# Nanobody design against a Leeia DUF1801 domain-containing protein

The target was a DUF1801 domain-containing protein from Leeia.

Target sequence: MITPPSAAVLDWLARWPEPCATLLLQLRVQLLDAQPLQERLNLGWQGLAFHHATAGYVCGLFPQRDGAVHLLFEHGVELHDPQQRLLGDGKRCRHLRFETTDDVAGDELLGWLAEAVAIGQARKRR

Starting nanobody, numbered sequentially along the chain: QVQLVESGGGLVQPGGSLRLSCAASGIKLFILMFGWYRQAPGKQRELVARSFGGVRIKYADSVKGRFTISRDNDKSTVYLQMNSLKPEDTAVYYCNILFIDYGAAKVHYSWGQGTQVTVSS

Backbone model:
Amino acid sequence: MITPPSAAVLDWLARWPEPCATLLLQLRVQLLDAQPLQERLNLGWQGLAFHHATAGYVCGLFPQRDGAVHLLFEHGVELHDPQQRLLGDGKRCRHLRFETTDDVAGDELLGWLAEAVAIGQARKRR
Amino acid sequence: QVQLVESGGGLVQPGGSLRLSCAASGIKLFILMFGWYRQAPGKQRELVARSFGGVRIKYADSVKGRFTISRDNDKSTVYLQMNSLKPEDTAVYYCNILFIDYGAAKVHYSWGQGTQVTVSS
Repeated sequence: MITPPSAAVLDWLARWPEPCATLLLQLRVQLLDAQPLQERLNLGWQGLAFHHATAGYVCGLFPQRDGAVHLLFEHGVELHDPQQRLLGDGKRCRHLRFETTDDVAGDELLGWLAEAVAIGQARKRR
Repeated sequence: QVQLVESGGGLVQPGGSLRLSCAASGIKLFILMFGWYRQAPGKQRELVARSFGGVRIKYADSVKGRFTISRDNDKSTVYLQMNSLKPEDTAVYYCNILFIDYGAAKVHYSWGQGTQVTVSS
């Protein structure tokens, strides 16, 4: 069961190009259906953050002015990615870029999301 | 595959009013965004009004002050109230809804089939 987005989230998304807002909402449903995440709007980041009760901040959706959406994983460098499909050059985070929901296979996305949750849980147990 | 059905169109004299409705048959939806568009013969489809979640409403300049959009999530229905109608409002009117389909855990766009509005003496 997917909780509808808040009025604040919809108001925020109205400031972005419509294809981008639609894509973000489509990705949001996939993430919330796959894992027990709590979403938090972060206006400073201009993103929709997803937290897990025992993993903390796991990932976020970030609309882009060109109409794409980035799905950023907080500990993306730790994800299993032998073909280096995840993007970014920072020390911690990696992201995927979506122009449509078809840009990443659903099974692959869900696998990385589950791994990201597990990594967050392991890091919190210290 | 959700089918949206517009209703409420018809023939009306200049200065008259009509209220268009657009509803999904047989399923419950949570409406995220919705809009009304129109297409006159020989013209491109144009935006009439659009709303993000009922809080950000944009109207075409040609209809501001005369048209009002609204939604009723309990009935999974959106509306277009058209007042002070003019001959230039003659067109086929279409609804477009972005919604959560709880049964499929998906977000969809859907268009209605269109309803004719004719404003003439």

All structures and changes in binding were computational predictions, and none was checked by experiment.

## Round 1: Tyr102Phe

Tyr102Phe, in the binder's CDR3, reduced predicted binding. It removed the ring hydroxyl, but neither design could be placed reliably on the target, so contacts offered no explanation. The starting nanobody remained the reference.

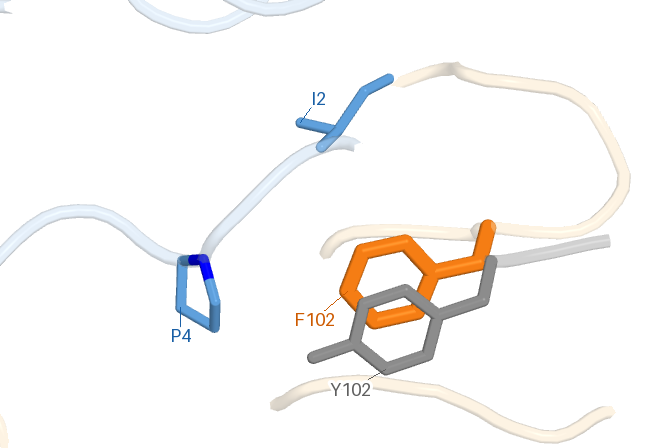
Tyr102Phe is shown with the old side chain gray, the new one orange, and target Ile2 and Pro4 blue. These views use one predicted model apiece and draw its polar contacts as dashes; some don't hold up in repeat predictions, and the text doesn't count them.

## Round 2: Arg56Trp + Tyr109Ser

Arg56Trp + Tyr109Ser was disfavored by the calculation and dropped. CDR2 traded a positive charge for a bulky ring, and CDR3 lost a ring. With the binding geometry still uncertain, the cause was unclear.

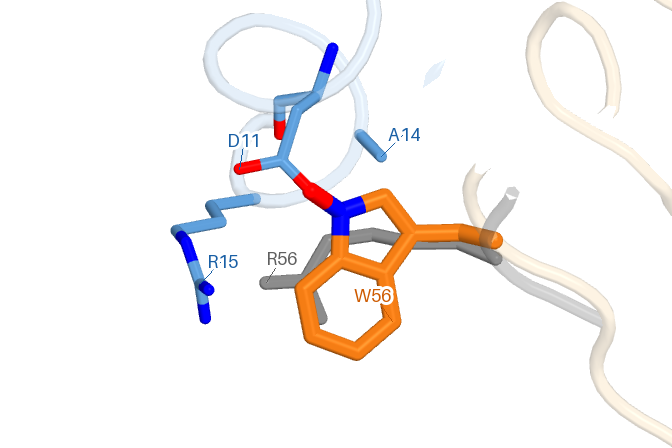
Arg56Trp is shown with target Asp11, Ala14 and Arg15.

## Round 3: Ala105Lys

Ala105Lys, in CDR3, improved predicted binding and became the reference. A well-defined complex emerged, with Lys105 lying against target Ile2 and forming a salt bridge with target Asp33. Its long, positively charged side chain probably anchored the loop as alanine could not.

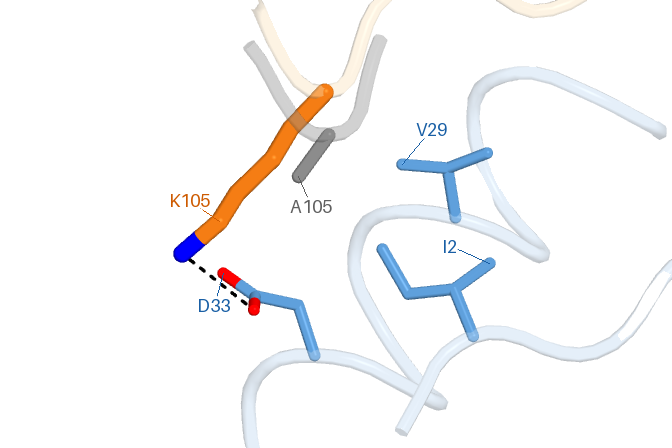
Ala105Lys is shown with target Ile2, Val29 and Asp33.

## Round 4: Gly53Asn + Val55Ile

The Gly53Asn + Val55Ile variant was expected to be a weaker binder and was discarded. In the reference, these CDR2 residues grazed target Leu10 and Asp11, respectively. Enlarging both left no reliable placement, perhaps through crowding against the target helix.

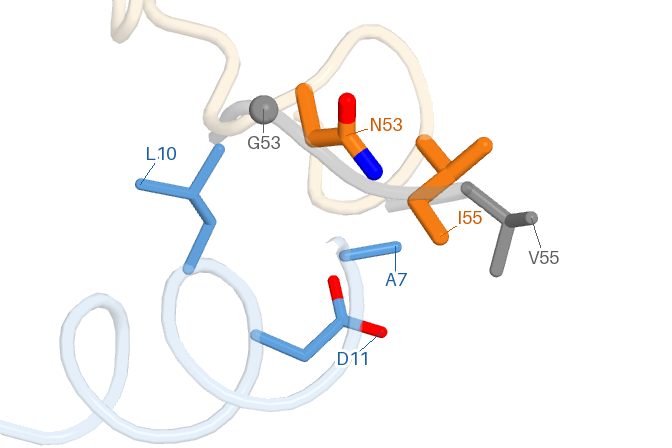
Gly53Asn + Val55Ile is shown with target Ala7, Leu10 and Asp11.

## Round 5: Leu32Asp + Tyr102Phe + Lys105Asn

Leu32Asp + Tyr102Phe + Lys105Asn greatly reduced predicted binding and was rejected. Leu32 in CDR1 had rested against target Pro5 and Leu10, and Tyr102 against target Ile2. The complex became uncertain, plausibly because Asp32 brought charge to a nonpolar patch and neutral Asn105 could not keep the salt bridge.

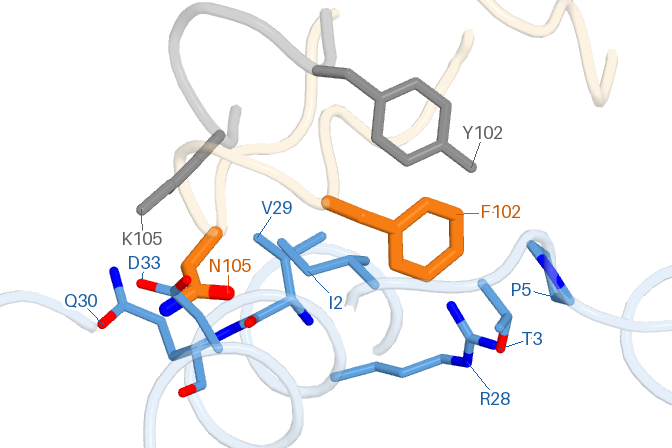
Tyr102Phe + Lys105Asn is overlaid on the reference pose, with target Ile2, Val29 and Asp33.

## Round 6: Phe30Tyr + Tyr102His

The calculation strongly disfavored Phe30Tyr + Tyr102His, and the reference stood. Phe30 in CDR1 had contacted target Pro4, and Tyr102 target Ile2. The variant had no dependable placement, suggesting that more polar rings suited this nonpolar segment poorly.

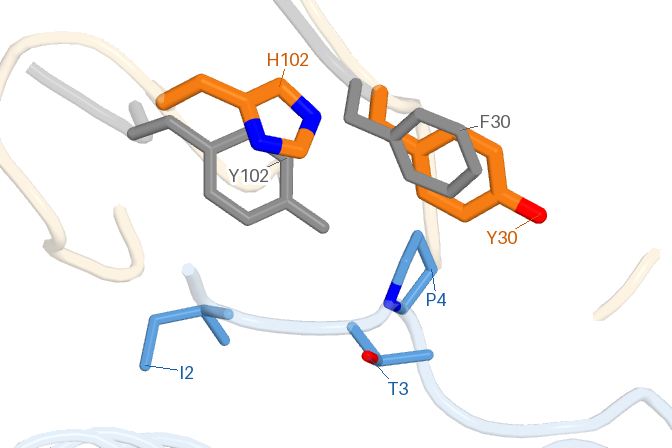
Phe30Tyr + Tyr102His is shown with target Ile2, Thr3 and Pro4.

## Round 7: Ile100Val + Val107Leu

Ile100Val + Val107Leu, in CDR3, sharply reduced predicted binding and was dropped. Ile100 had brushed target Pro5, while Val107 had fitted against target Leu25 and Gln26, with a backbone hydrogen bond to the latter. The complex lost definition although both residues stayed hydrophobic, so shape probably mattered.

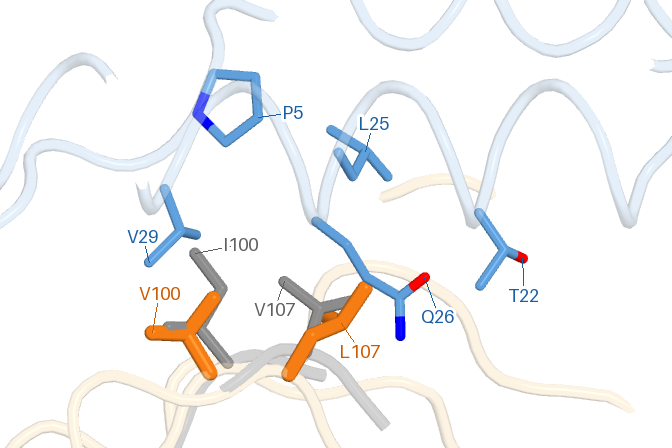
Ile100Val + Val107Leu is shown with target Pro5, Leu25 and Gln26.

## Round 8: Leu98Gly + Tyr102Phe

Leu98Gly + Tyr102Phe was favored by the calculation and became the reference. Position 98 in CDR3 gave up its contact with target Thr22, while Phe102 stayed against target Ile2. Binder Phe30, Leu32 and Met33 gained packing with target Pro5, Leu25 and Glu18, respectively, although some other contacts lapsed. Removing the leucine may have let CDR1 settle differently, but Leu98Gly was never tested alone.

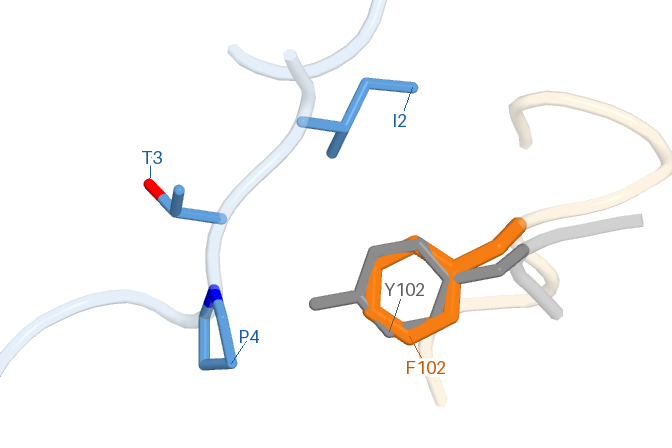
Tyr102Phe is shown with target Ile2, Thr3 and Pro4.

## Round 9: Gly53Arg

With Gly53Arg, the nanobody was expected to be a much weaker binder, so glycine was kept. Gly53 had lightly touched target Leu10, whereas the variant could not be positioned reliably. As in round 4, there seemed to be little room for a side chain.

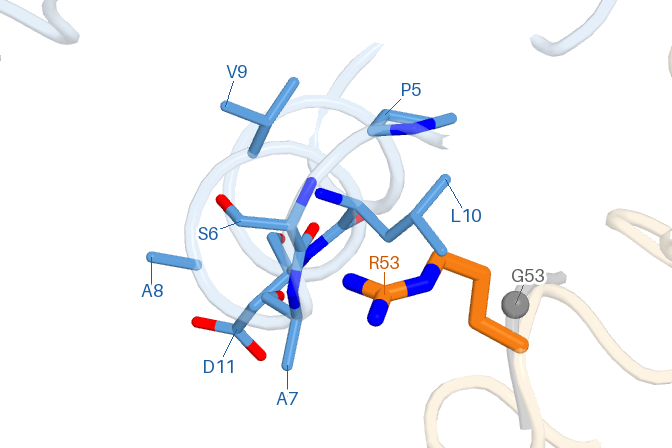
Gly53Arg is overlaid on the reference pose, with target Pro5 through Asp11.

## Round 10: Arg56Asn + Tyr109Thr

Arg56Asn + Tyr109Thr improved predicted binding and was carried forward. Like arginine, Asn56 lay against target Ala14 and hydrogen-bonded to its backbone. Thr109 lost the tyrosine's hydrogen bonds to target Glu18 and Thr22, and Lys105 lost a backbone hydrogen bond to target Gln30, while binder Phe52 reached target Leu25. These contacts did not readily explain the gain.

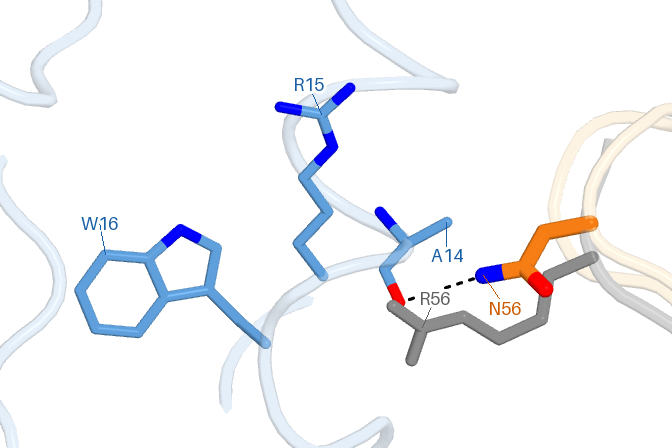
Arg56Asn is shown with target Ala14, Arg15 and Trp16.

## Round 11: Val55Thr

Val55Thr was disfavored by the calculation and not kept. Threonine hydrogen-bonded to target Asp11, which valine had only grazed, but binder Phe52 lost contact with target Leu25. The new bond may not have repaid the lost packing.

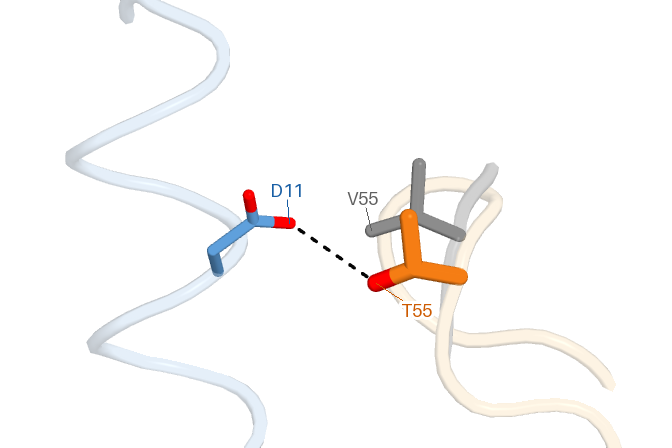
Val55Thr is shown with target Asp11.

## Round 12: Phe30Gly

Phe30Gly greatly reduced predicted binding, leaving the reference in place. The ring had covered target Pro4 and Pro5, whereas glycine made no lasting contact. Binder Leu32, Met33 and Phe102 also lost packing, suggesting that the ring both engaged the prolines and steadied the surrounding interface.

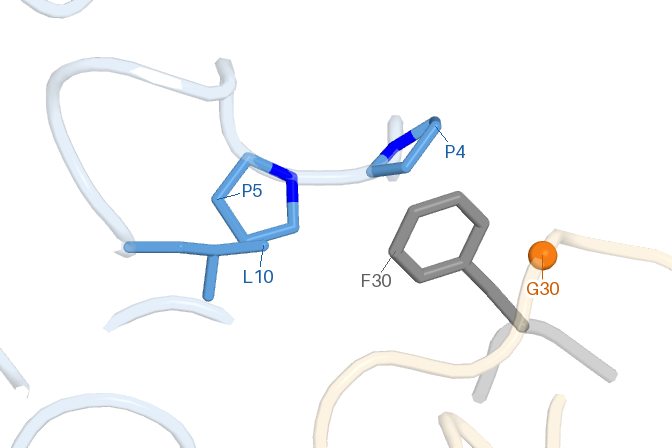
Phe30Gly is shown with target Pro4, Pro5 and Leu10.

## Round 13: Leu32Phe + Met33Arg + Val55Arg

The Leu32Phe + Met33Arg + Val55Arg variant was expected to be a stronger binder and became the reference. Phe32 kept contact with target Leu25 but not Pro5, against which binder Ile100 now packed. Position 33 exchanged packing against target Glu18 for a hydrogen bond to target Thr22, and Arg55 formed a salt bridge with target Asp11. Together, these changes may have outweighed binder Phe52's lost contacts with target Leu10 and Leu25.

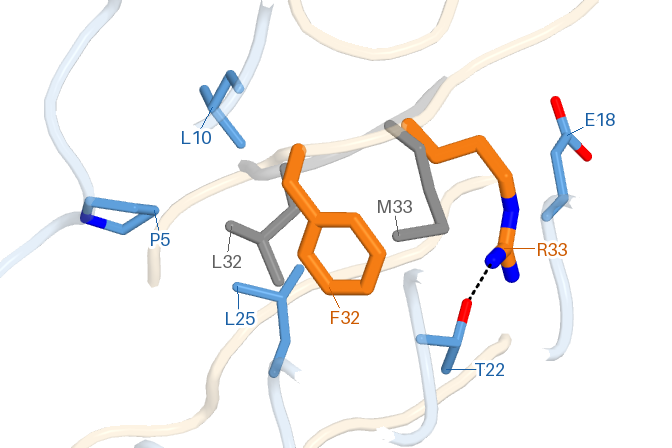
Leu32Phe + Met33Arg is shown with target Pro5, Glu18, Thr22 and Leu25.

## Round 14: Phe32Leu + Arg33Thr

Predicted binding was reduced by Phe32Leu + Arg33Thr, and the pair was dropped. Leu32 still met target Leu25, but Thr33 rested against target Glu18 without arginine's hydrogen bond to target Thr22. Losing that bond, the positive charge or the larger ring could each have contributed.

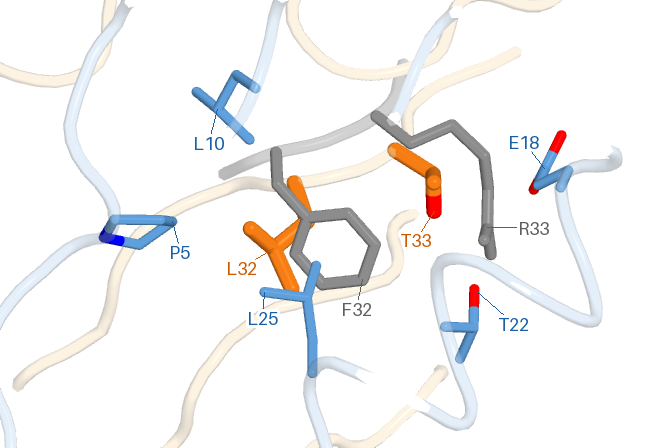
Phe32Leu + Arg33Thr is shown with target Glu18, Thr22 and Leu25.

## Round 15: Phe30Asp + Arg55Thr

Phe30Asp + Arg55Thr was strongly disfavored by the calculation and rejected. Phe30 had spanned target Pro4, Pro5 and Leu10, whereas Asp30 only skimmed Pro4. At position 55, the salt bridge with target Asp11 gave way to a hydrogen bond. The lost nonpolar cover echoed round 12, though either replacement may have been costly.

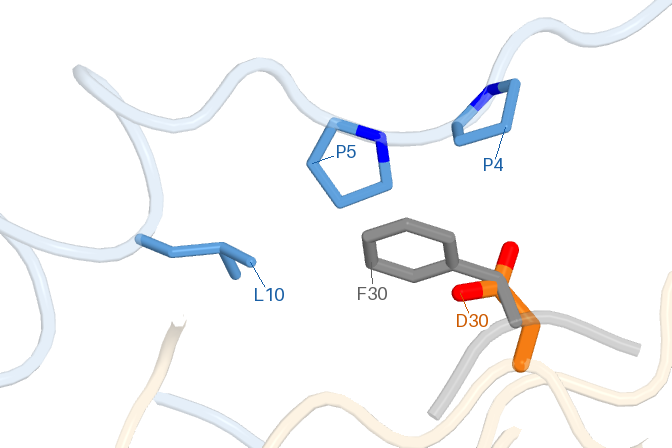
Phe30Asp is shown with target Pro4, Pro5 and Leu10.

## Round 16: Phe32Arg + Asn56Ser

Phe32Arg + Asn56Ser was expected to give a much weaker binder and was not adopted. Phe32 had contacted target Leu25, and Asn56 had hydrogen-bonded to target Ala14. No reliable complex remained, possibly because arginine put charge on a hydrophobic surface or serine was too short to keep the bond.

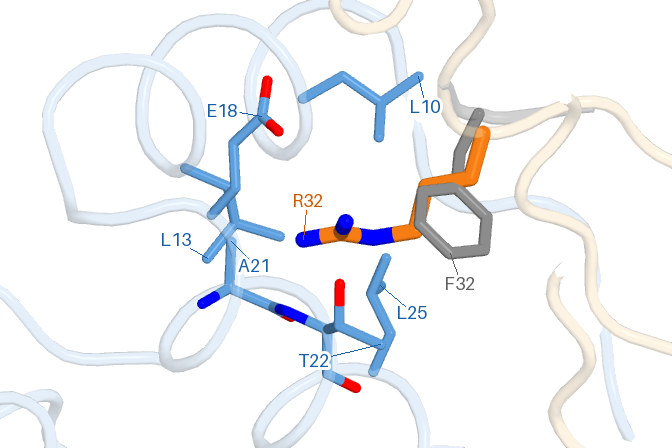
Phe32Arg is overlaid on the reference pose, with target Leu10, Leu13, Ala21 and Leu25.

## Final design

The best design was the round 13 reference, with a confidently modelled interface and greatly improved predicted binding over the start. It carried Leu32Phe + Met33Arg + Val55Arg + Arg56Asn + Leu98Gly + Tyr102Phe + Ala105Lys + Tyr109Thr.

Final sequence: QVQLVESGGGLVQPGGSLRLSCAASGIKLFIFRFGWYRQAPGKQRELVARSFGGRNIKYADSVKGRFTISRDNDKSTVYLQMNSLKPEDTAVYYCNIGFIDFGAKKVHTSWGQGTQVTVSS

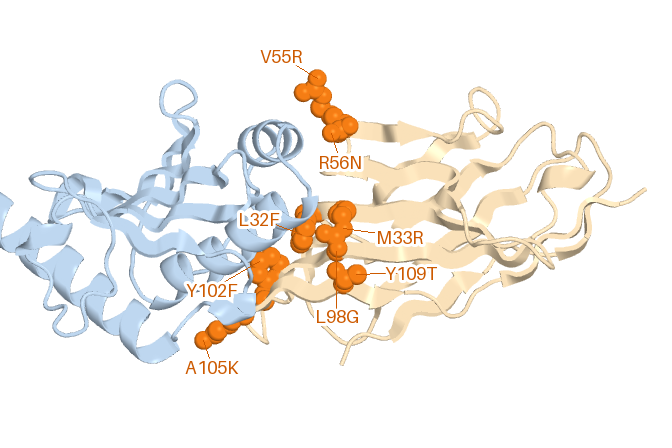
The final complex is shown with the target pale blue, the binder pale orange and the side chains that differ from the start as orange spheres.

## What the predictions favored

The predictions favored hydrophobic cover for the target's N-terminal loop (Ile2, Pro4, Pro5), supplied by binder Phe30, Ile100 and Phe102. Binder Phe32, Phe52 and Val107 likewise covered nonpolar parts of the target helices (Leu13, Ala14, Ala21, Leu25).

They also favored positive side chains facing the target's acids: binder Lys105, Arg55 and the unchanged Arg50 paired with target Asp33, Asp11 and Glu18, respectively. Binder Arg33 and Asn56 added hydrogen bonds to target Thr22 and the Ala14 backbone. Single replacements most directly supported Phe30, Gly53 and Lys105; most other preferences rested on combined replacements.

The calculations argued against removing the ring at binder position 30, enlarging Gly53 or placing threonine at 55. Less directly, they disfavored charge at 32, more polar residues at 30 and 102, and reshaping Ile100 and Val107 together.